The target is an S-layer homology domain-containing protein from an uncultured Oscillibacter sp., possibly just one domain of it: MNTGCTRAMTVEYLWKAAESPAPAGKASFTDAPADADYARAVAWAVEQKITSGTGDGKFSPAATCTHGKSLPSCVVL

The starting binder is a 117-residue nanobody: QVQLQESGGGLVQPGGSLRLSCAASGFTSSILAQRWYRQAPGEEREFVAFIRSAGGGTNYADSVKGRFTISRDNGKNTLYLQMNSLKPEDTAVYFCVALPINGEESWGQGTQVTVSS

Co-folded model of the target and the binder:
């Protein structure tokens, strides 16, 4: 079942694939708690310019990753 | 479904340079990220470098930072590892690894790098 591939899952997948690098700081998104399991992965992704969030100070961790009119892809952030 | 072939290994003196290549074939559009790992005899595999296929995102092991550079070509079918200021402790078999959209890693066969006088 691949219907629940979320932005948080995708960024964690990439972060772990990069060997879980420690971020230098913390990301500041209103919808992504600093104590969330994915918080370090999000911080790293912002520092690496993998993502800047979804606008309005949000990361949208539960949003499903999408890829145009194709099936959703966990790689699009 | 992705096949990887490393090349560019060899014998080099300390302080020297090598550039490793990894040619990808098959369903290469499914590759999310690529990595280099290395393994010396009798040791566990060691992470070397990571690059995201879609741009942005690199990471290096502390032992190689400032000396090694991971990159991809414009066609994105070839992964490179530029290795400068090589040391005897860099001696290992180097593997390229592709991380596909569907989760199962693909590994190349490895290329031997030997740094010795």
């Amino acid at each position: 079942m691949n219907t629940g591939c979320t932005r948080a899952m995708t960024v964690e997948y990439l972060w772990k694939a990069a060997e879980s690098p420690a971020p230098a700081g913390k990301a500041s998104f209103t919808d992504a708690p600093a104590d969330a399991d994915y918080a370090r992965a999000v911080a790293w992704a912002v520092e690496q310019k993998i993502t800047s969030g979804t606008g309005d100070g949000k990361f949208s961790p539960a949003a499903t990753c999408t890829h145009g009119k194709s099936l959703p892809s966990c790689v699009v952030l | 479904q992705v096949q990887l072939q490393e090349s560019g290994g060899g014998l080099v003196q300390p302080g020297g340079s090598l550039r490793l290549s990894c040619a990808a074939s098959g369903f290469t559009s499914s590759i999310l990220a690529q990595r280099w790992y290395r393994q010396a005899p009798g040791e566990e595999r060691e992470f070397v470098a990571f690059i995201r296929s879609a741009g942005g995102g690199t990471n290096y092991a502390d032992s190689v930072k400032g000396r090694f550079t991971i990159s991809r070509d414009n066609g994105k079918n070839t992964l490179y590892l530029q290795m400068n200021s090589l040391k005897p402790e860099d001696t290992a078999v180097y593997f390229c690894v592709a991380l596909p959209i569907n989760g199962e890693e693909s590994w190349g066969q490895g290329t031997q790098v030997t740094v010795s006088s």

The site centres on a target helix carrying Tyr13, Leu14, Ala17 and Ala18, followed by a loop with Glu19 and Pro21. The target's Gln48 to Ile50 segment and C-terminal tail complete the surface. Numbering is sequential along each chain, with no antibody scheme. Nothing here is measured: the structures and the outcomes are all computed predictions. Each trial is compared with the parent sequence, meaning the best design up to that point.

Trial 1 puts alanine in place of Pro100 in CDR3. Introduced into this binder, it has essentially no predicted effect on binding. The proline's backbone hydrogen bonds to target Tyr13, whereas alanine keeps no lasting contact. Binder Arg35 also trades its salt bridge with target Glu19 for packing against Ala17, and binder Thr58 loses a backbone hydrogen bond to target Gln48. These contacts appear dispensable in this setting, and the parent sequence stays.

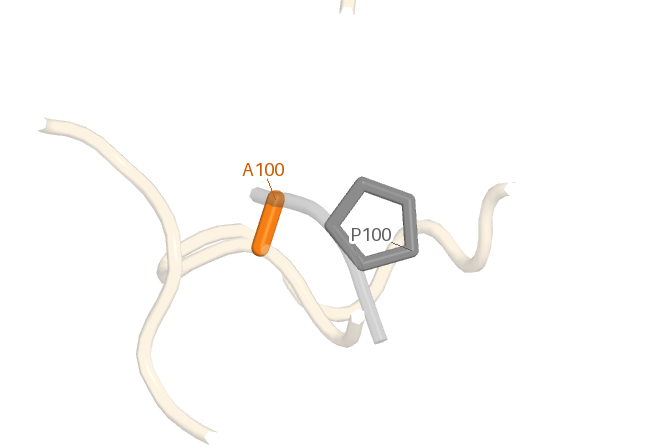
Alanine in place of Pro100, with the old side chain gray and the new one orange; target residues, blue in close-ups, are too distant to be drawn here. The close-ups each come from a single predicted structure, whose polar contacts are dashed; a bond that most other predictions lack is treated as absent in the text.

Trial 2 combines phenylalanine in place of Leu32 in CDR1 with glutamine in place of Gly57 in CDR2. Predicted binding by this variant surpasses that of the parent sequence. Leucine rests against target Tyr13 and Val75, and the larger ring keeps those contacts while reaching Leu14 and Ala17. Glycine only grazes target Gln48 and Ile50, but glutamine lies against both and hydrogen bonds to the Gln48 backbone.

Fuller coverage of the nonpolar helix face and a new polar anchor plausibly outweigh the losses, which are binder Phe50's contact with target Trp44 and the backbone hydrogen bonds from binder Thr58 and Pro100. This trial cannot divide the credit, and both mutations are carried forward.

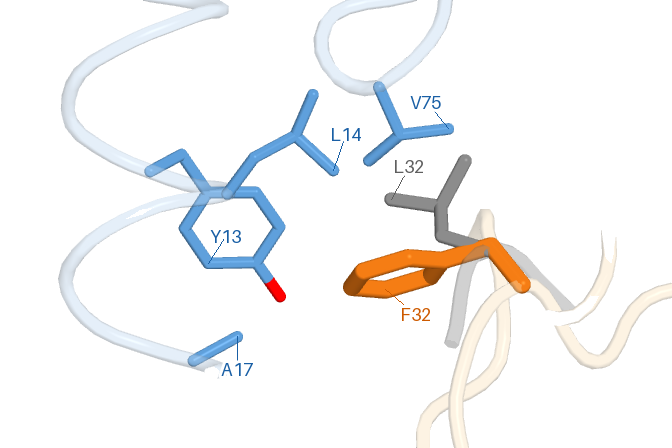
Phenylalanine in place of Leu32, with target Tyr13, Leu14, Ala17 and Val75.

In trial 3, there is reason to expect that glutamate in place of Gln57 makes binding much weaker. The variant has no reliable pose, so any explanation is an inference. Glutamate has nearly the shape of glutamine, but it adds a charge and lacks the amide group that could donate a hydrogen bond to the backbone of target Gln48. The binder keeps Gln57.

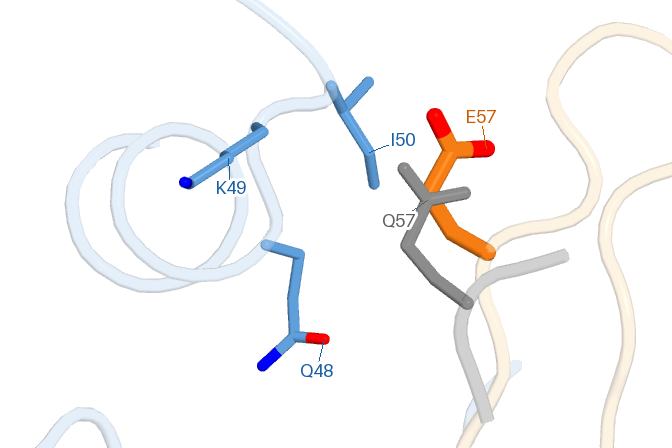
Glutamate in place of Gln57, with target Gln48, Lys49 and Ile50.

Trial 4 has asparagine in place of Phe50 in CDR2. Modelled in complex with the target, this variant is seemingly a far weaker binder. The parent's ring covers target Ala17 and Ala18, and without it no convincing complex emerges. Alanines offer a low, nonpolar surface that a short polar side chain probably covers poorly. The mutation is dropped.

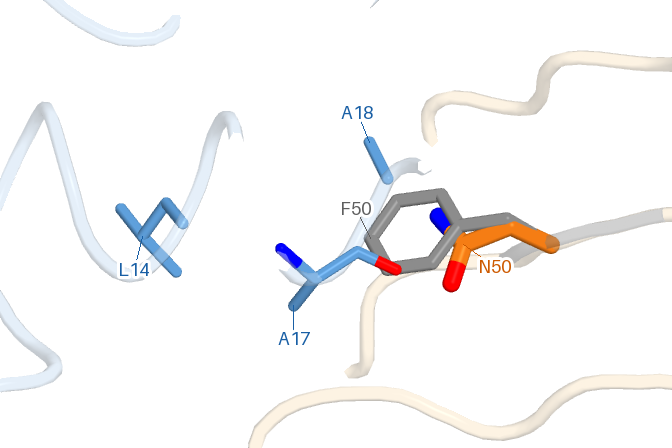
Asparagine in place of Phe50, laid onto the parent's pose beside target Leu14, Ala17 and Ala18.

Trial 5 pairs tryptophan in place of Phe32 with proline in place of Phe50, and computed affinity turns out much lower. Both parent rings sit against the target helix, while the variant cannot be placed with confidence. Proline removes a ring and may distort the binder's strand, and tryptophan adds bulk, but their effects cannot be separated here. Neither is kept.

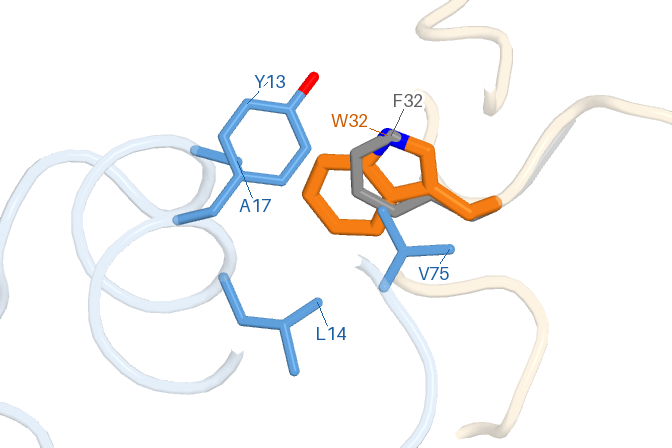
Tryptophan in place of Phe32, overlaid on the parent's pose with target Tyr13, Leu14, Ala17 and Val75.

Trial 6 puts lysine in place of Arg35 in CDR1. In silico, this should raise affinity greatly. In the current parent, arginine only brushes target Ala17 and Glu19. Lysine hydrogen bonds to the Ala17 backbone, lies along Glu19 and forms a salt bridge with it. Since the charge is unchanged, the likely difference is fit: a compact ammonium group may reach both partners more easily than a broad guanidinium group. Elsewhere, binder Arg52 gains a hydrogen bond to the backbone of target Leu77, and binder Ile101 leaves target Val75. Lys35 joins the parent sequence.

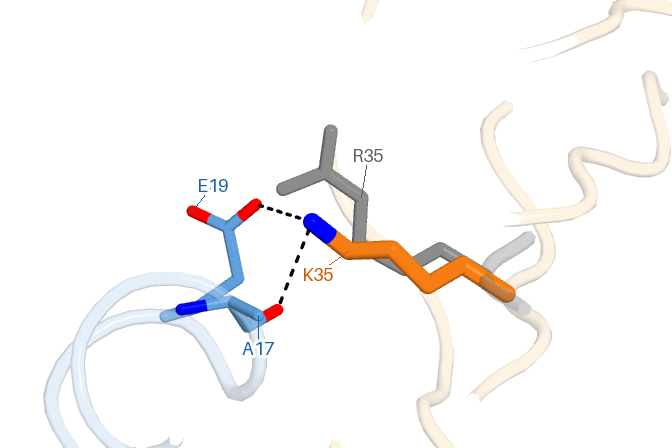
Lysine in place of Arg35, with target Ala17 and Glu19.

When introduced into this binder in trial 7, arginine in place of Gln57 is predicted to impair binding severely. No dependable pose replaces glutamine's fit against target Gln48 and Ile50. With either charge now faring badly at this position, the site seems to prefer a neutral amide of moderate length. The parent sequence is unchanged.

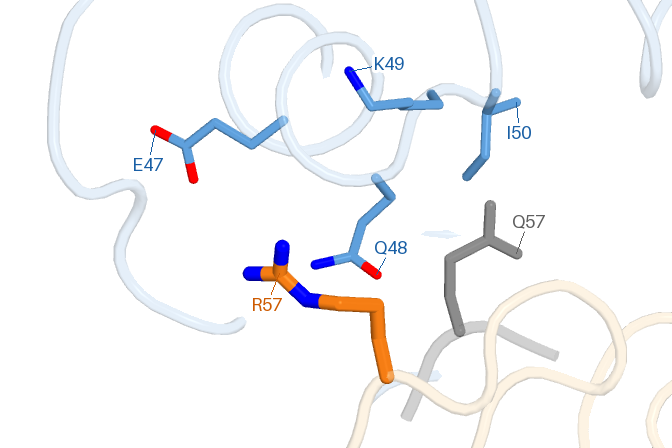
Arginine in place of Gln57, with target Glu47, Gln48, Lys49 and Ile50.

Trial 8 has leucine in place of Phe32 and, in CDR3, leucine in place of Ile101. Modelled binding trails that of the parent sequence by a wide margin. Phe32 by now touches target Tyr13, Leu14, Ala17 and Leu77, whereas leucine reaches only Tyr13 and Val75. Ile101 sits against target Leu71, but its replacement merely skims Pro72, Cys74 and Val75.

Binder Leu99 gains contact with target Ala17, yet binder Lys35 loses its packing against Glu19, and binder Arg52 its hydrogen bond to Leu77. Looser packing is a reasonable explanation, though either mutation could be responsible. Both are discarded.

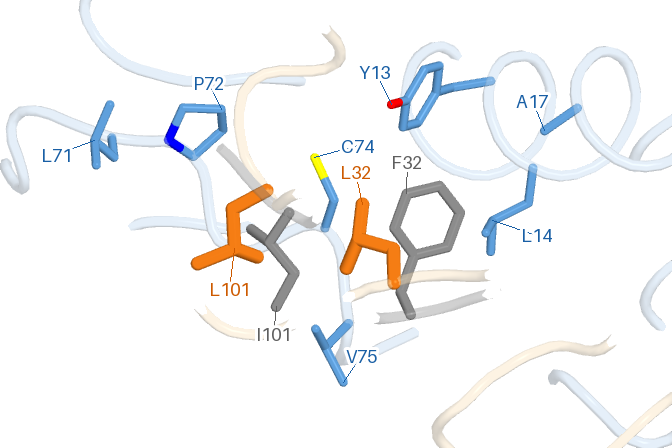
Leucine in place of both Phe32 and Ile101, with target residues including Tyr13, Leu14, Ala17, Leu71 and Val75.

Trial 9 combines tryptophan in place of Phe32 with valine in place of Ile101, and there is reason to expect much weaker binding. Tryptophan still covers target Tyr13, Leu14 and Ala17, but touches Val75 instead of Leu77. Valine gives up target Leu71 for Val76 and a backbone-to-backbone hydrogen bond with Ser73. Binder Lys35 again loses its packing against target Glu19. The new contacts look reasonable and do not explain so large a drop. Neither mutation is retained.

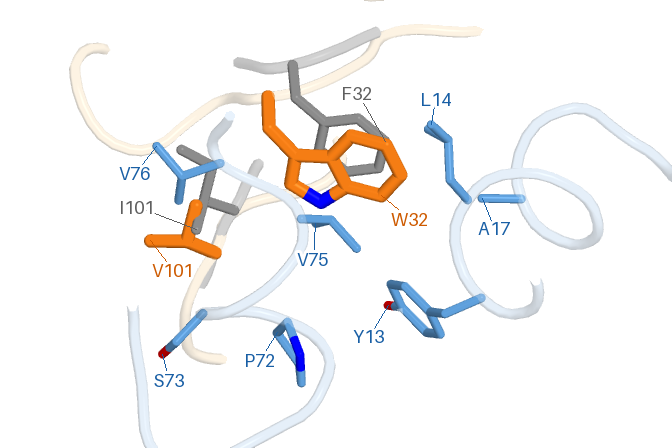
Tryptophan in place of Phe32 and valine in place of Ile101, with target residues including Tyr13, Leu14, Ala17, Ser73 and Val76.

Trial 10 puts threonine in place of Leu99 in CDR3. Modelled with the target, the variant appears to be a far weaker binder. Direct contact is slight either way: leucine grazes target Ala17, and threonine grazes Tyr13 and Ala17. However, binder Lys35 loses both its packing and its salt bridge with target Glu19. It now rests against Ala17, and binder Pro100 regains its backbone hydrogen bond to target Tyr13. Leucine may therefore matter indirectly, by helping to position the lysine, and it stays.

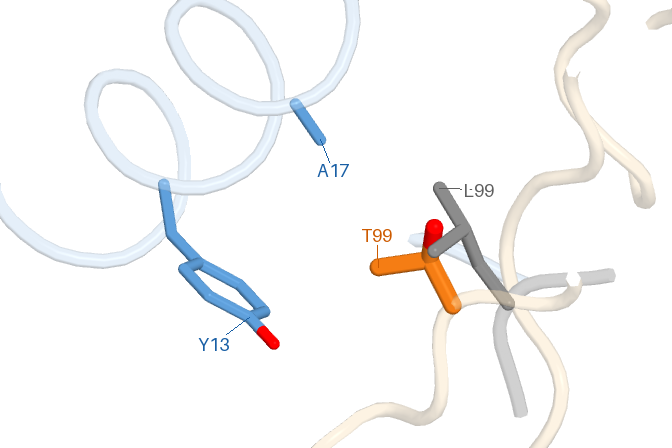
Threonine in place of Leu99, with target Tyr13 and Ala17.

In trial 11, predicted affinity with tyrosine in place of Phe50 and methionine in place of Asn59 turns out much lower. In the parent's CDR2, Phe50 covers target Ala17 and Ala18, while Asn59 hydrogen bonds to the Ala18 backbone and touches Pro21. The variant yields no trustworthy pose. Methionine's side chain cannot make that bond, and tyrosine might bury an unpaired hydroxyl, but neither cause is isolated. The parent sequence stands.

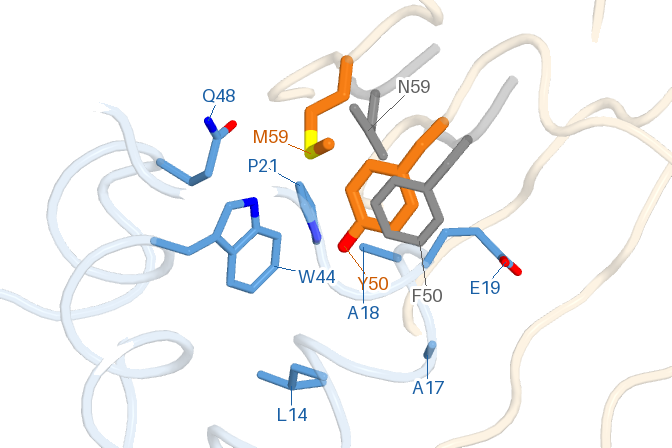
Methionine in place of Asn59 and tyrosine in place of Phe50, with target residues including Ala17, Ala18, Pro21 and Trp44.

Trial 12 puts lysine in place of Arg52 in CDR2, which in silico should lower affinity. Lysine preserves the packing against target Leu14 and Ile50 and the hydrogen bond to the Leu77 backbone, so the local contacts do not explain the decline. The only visible loss is binder Lys35's packing against target Glu19. The same swap that helps at binder position 35 is unfavorable here, and Arg52 remains.

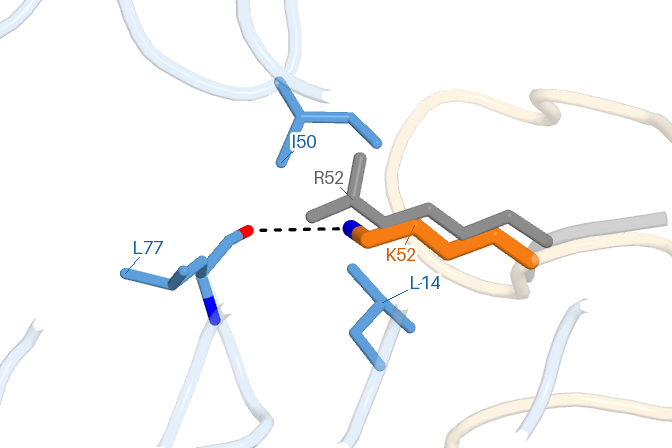
Lysine in place of Arg52, with target Leu14, Ile50 and Leu77.

Trial 13 introduces leucine in place of Phe50 and arginine in place of Gln57, which together are predicted to impair binding greatly. The mutations alter the side chains facing target Ala17, Ala18, Gln48 and Ile50, and no well-defined complex results. Arg57 is already very damaging alone, so this says little about leucine. Neither goes forward.

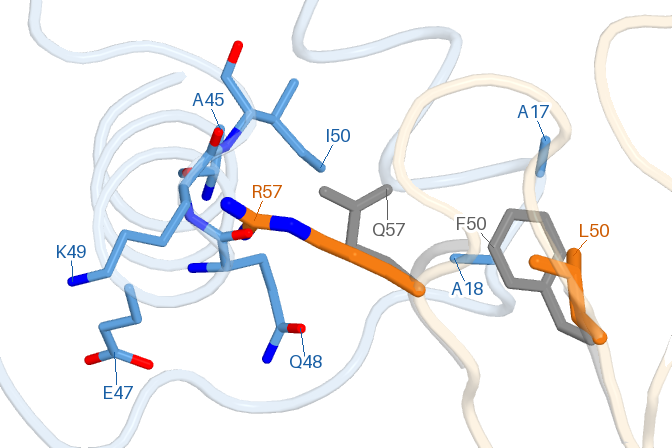
Arginine in place of Gln57 and leucine in place of Phe50, laid onto the parent's pose near target Ala17, Ala18, Gln48 and Ile50.

Trial 14 has phenylalanine in place of Arg52 and tyrosine in place of Asn59. Computed binding falls far behind that of the parent sequence. The original side chains hydrogen bond to the target backbone, at Leu77 and Ala18 respectively. Bulky rings probably cannot reproduce that arrangement, although the variant's placement is too uncertain to show this. Both are set aside.

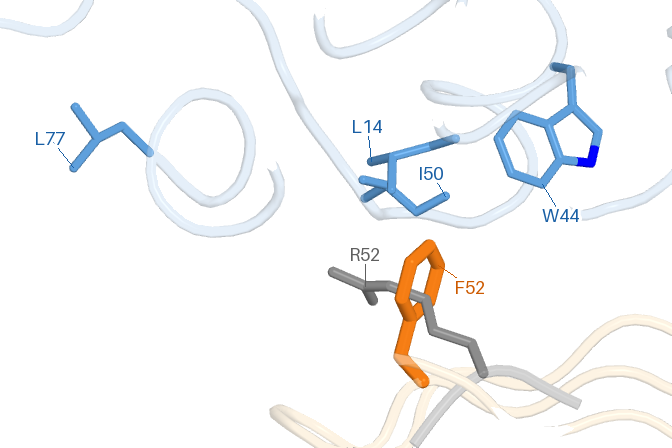
Phenylalanine in place of Arg52, with target Leu14, Trp44, Ile50 and Leu77.

In trial 15, valine in place of Arg52 can be expected to make binding much weaker. There is no reliable pose to inspect. Arginine lies against target Leu14 and Ile50 while reaching the Leu77 backbone, and valine presumably lacks both the length and the polar tip for that job. The binder keeps its arginine.

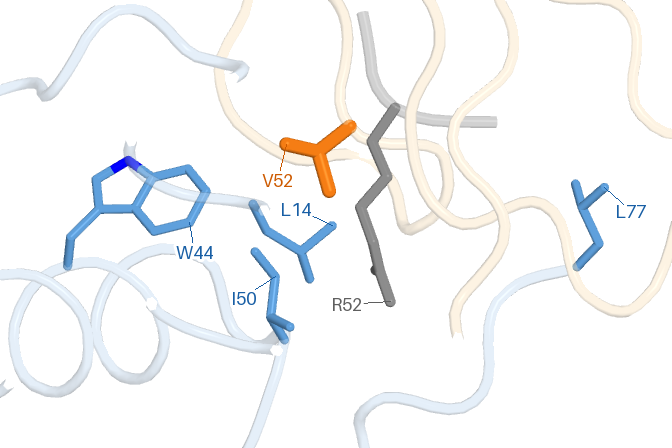
Valine in place of Arg52, with target Leu14, Trp44, Ile50 and Leu77.

Trial 16 puts serine in place of Asn102 in CDR3. Modelled in the complex, the variant is seemingly no different as a binder. Asparagine only brushes target Pro72, and serine makes no persistent contact, which fits a position at the edge of the interface. The parent sequence is retained.

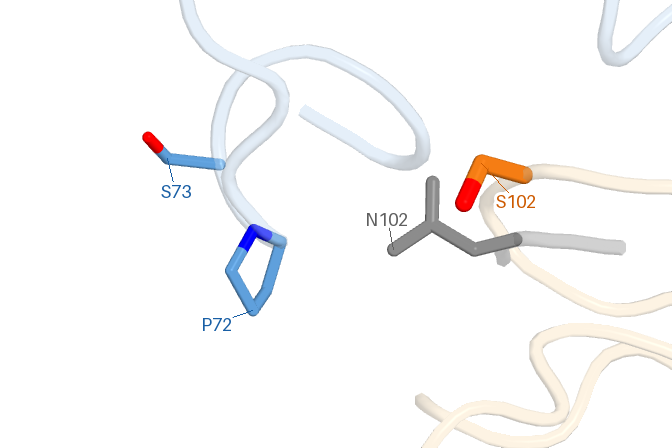
Serine in place of Asn102, with target Pro72 and Ser73.

Trial 17 combines isoleucine in place of Phe50 with valine in place of Ile101, and predicted affinity turns out far lower. The variant finds no convincing pose. Branched isoleucine may cover target Ala17 and Ala18 less well than a flat ring, and valine may fall short of target Leu71, but their shares of the loss are unknown. Neither is adopted.

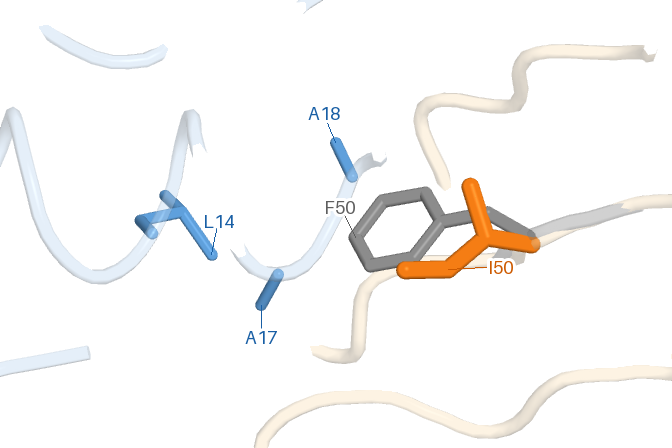
Isoleucine in place of Phe50, overlaid on the parent's pose with target Leu14, Ala17 and Ala18.

The best design overall comes from trial 6 and carries phenylalanine in place of Leu32, lysine in place of Arg35 and glutamine in place of Gly57. It is predicted to bind far better than the starting nanobody, with moderate confidence in the modelled interface.

Its sequence is: QVQLQESGGGLVQPGGSLRLSCAASGFTSSIFAQKWYRQAPGEEREFVAFIRSAGGQTNYADSVKGRFTISRDNGKNTLYLQMNSLKPEDTAVYFCVALPINGEESWGQGTQVTVSS

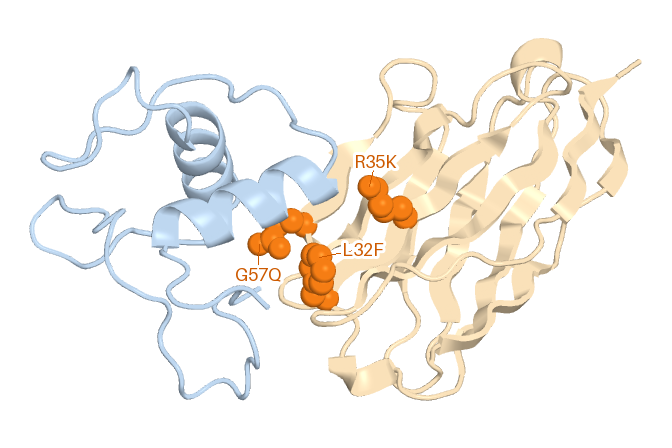
The whole final complex, with the target pale blue, the binder pale orange and the side chains that differ from the start as orange spheres.

For this target, the predictions favor nonpolar cover over the helix, surrounded by side chains that hydrogen bond to exposed backbone. Binder Phe32 and Phe50 supply the cover. Lysine is preferred to arginine at binder position 35, where it links the target's Ala17 backbone with Glu19, a residue also held by framework Tyr37 and Phe47. In CDR2, the favored set is a long arginine at 52 and neutral amides at 57 and 59, reaching the backbone of target Leu77, Gln48 and Ala18 respectively. In CDR3, Leu99 is worth keeping despite its slight contact, as is Ile101 against target Leu71. The evidence for binder positions 32, 59 and 101 comes only from paired mutations.

The predictions argue against a charge at binder position 57, a shorter side chain at 52, threonine at 99 and giving up phenylalanine at 50. Binder positions 100 and 102 look more forgiving, although each is tested with just one small replacement.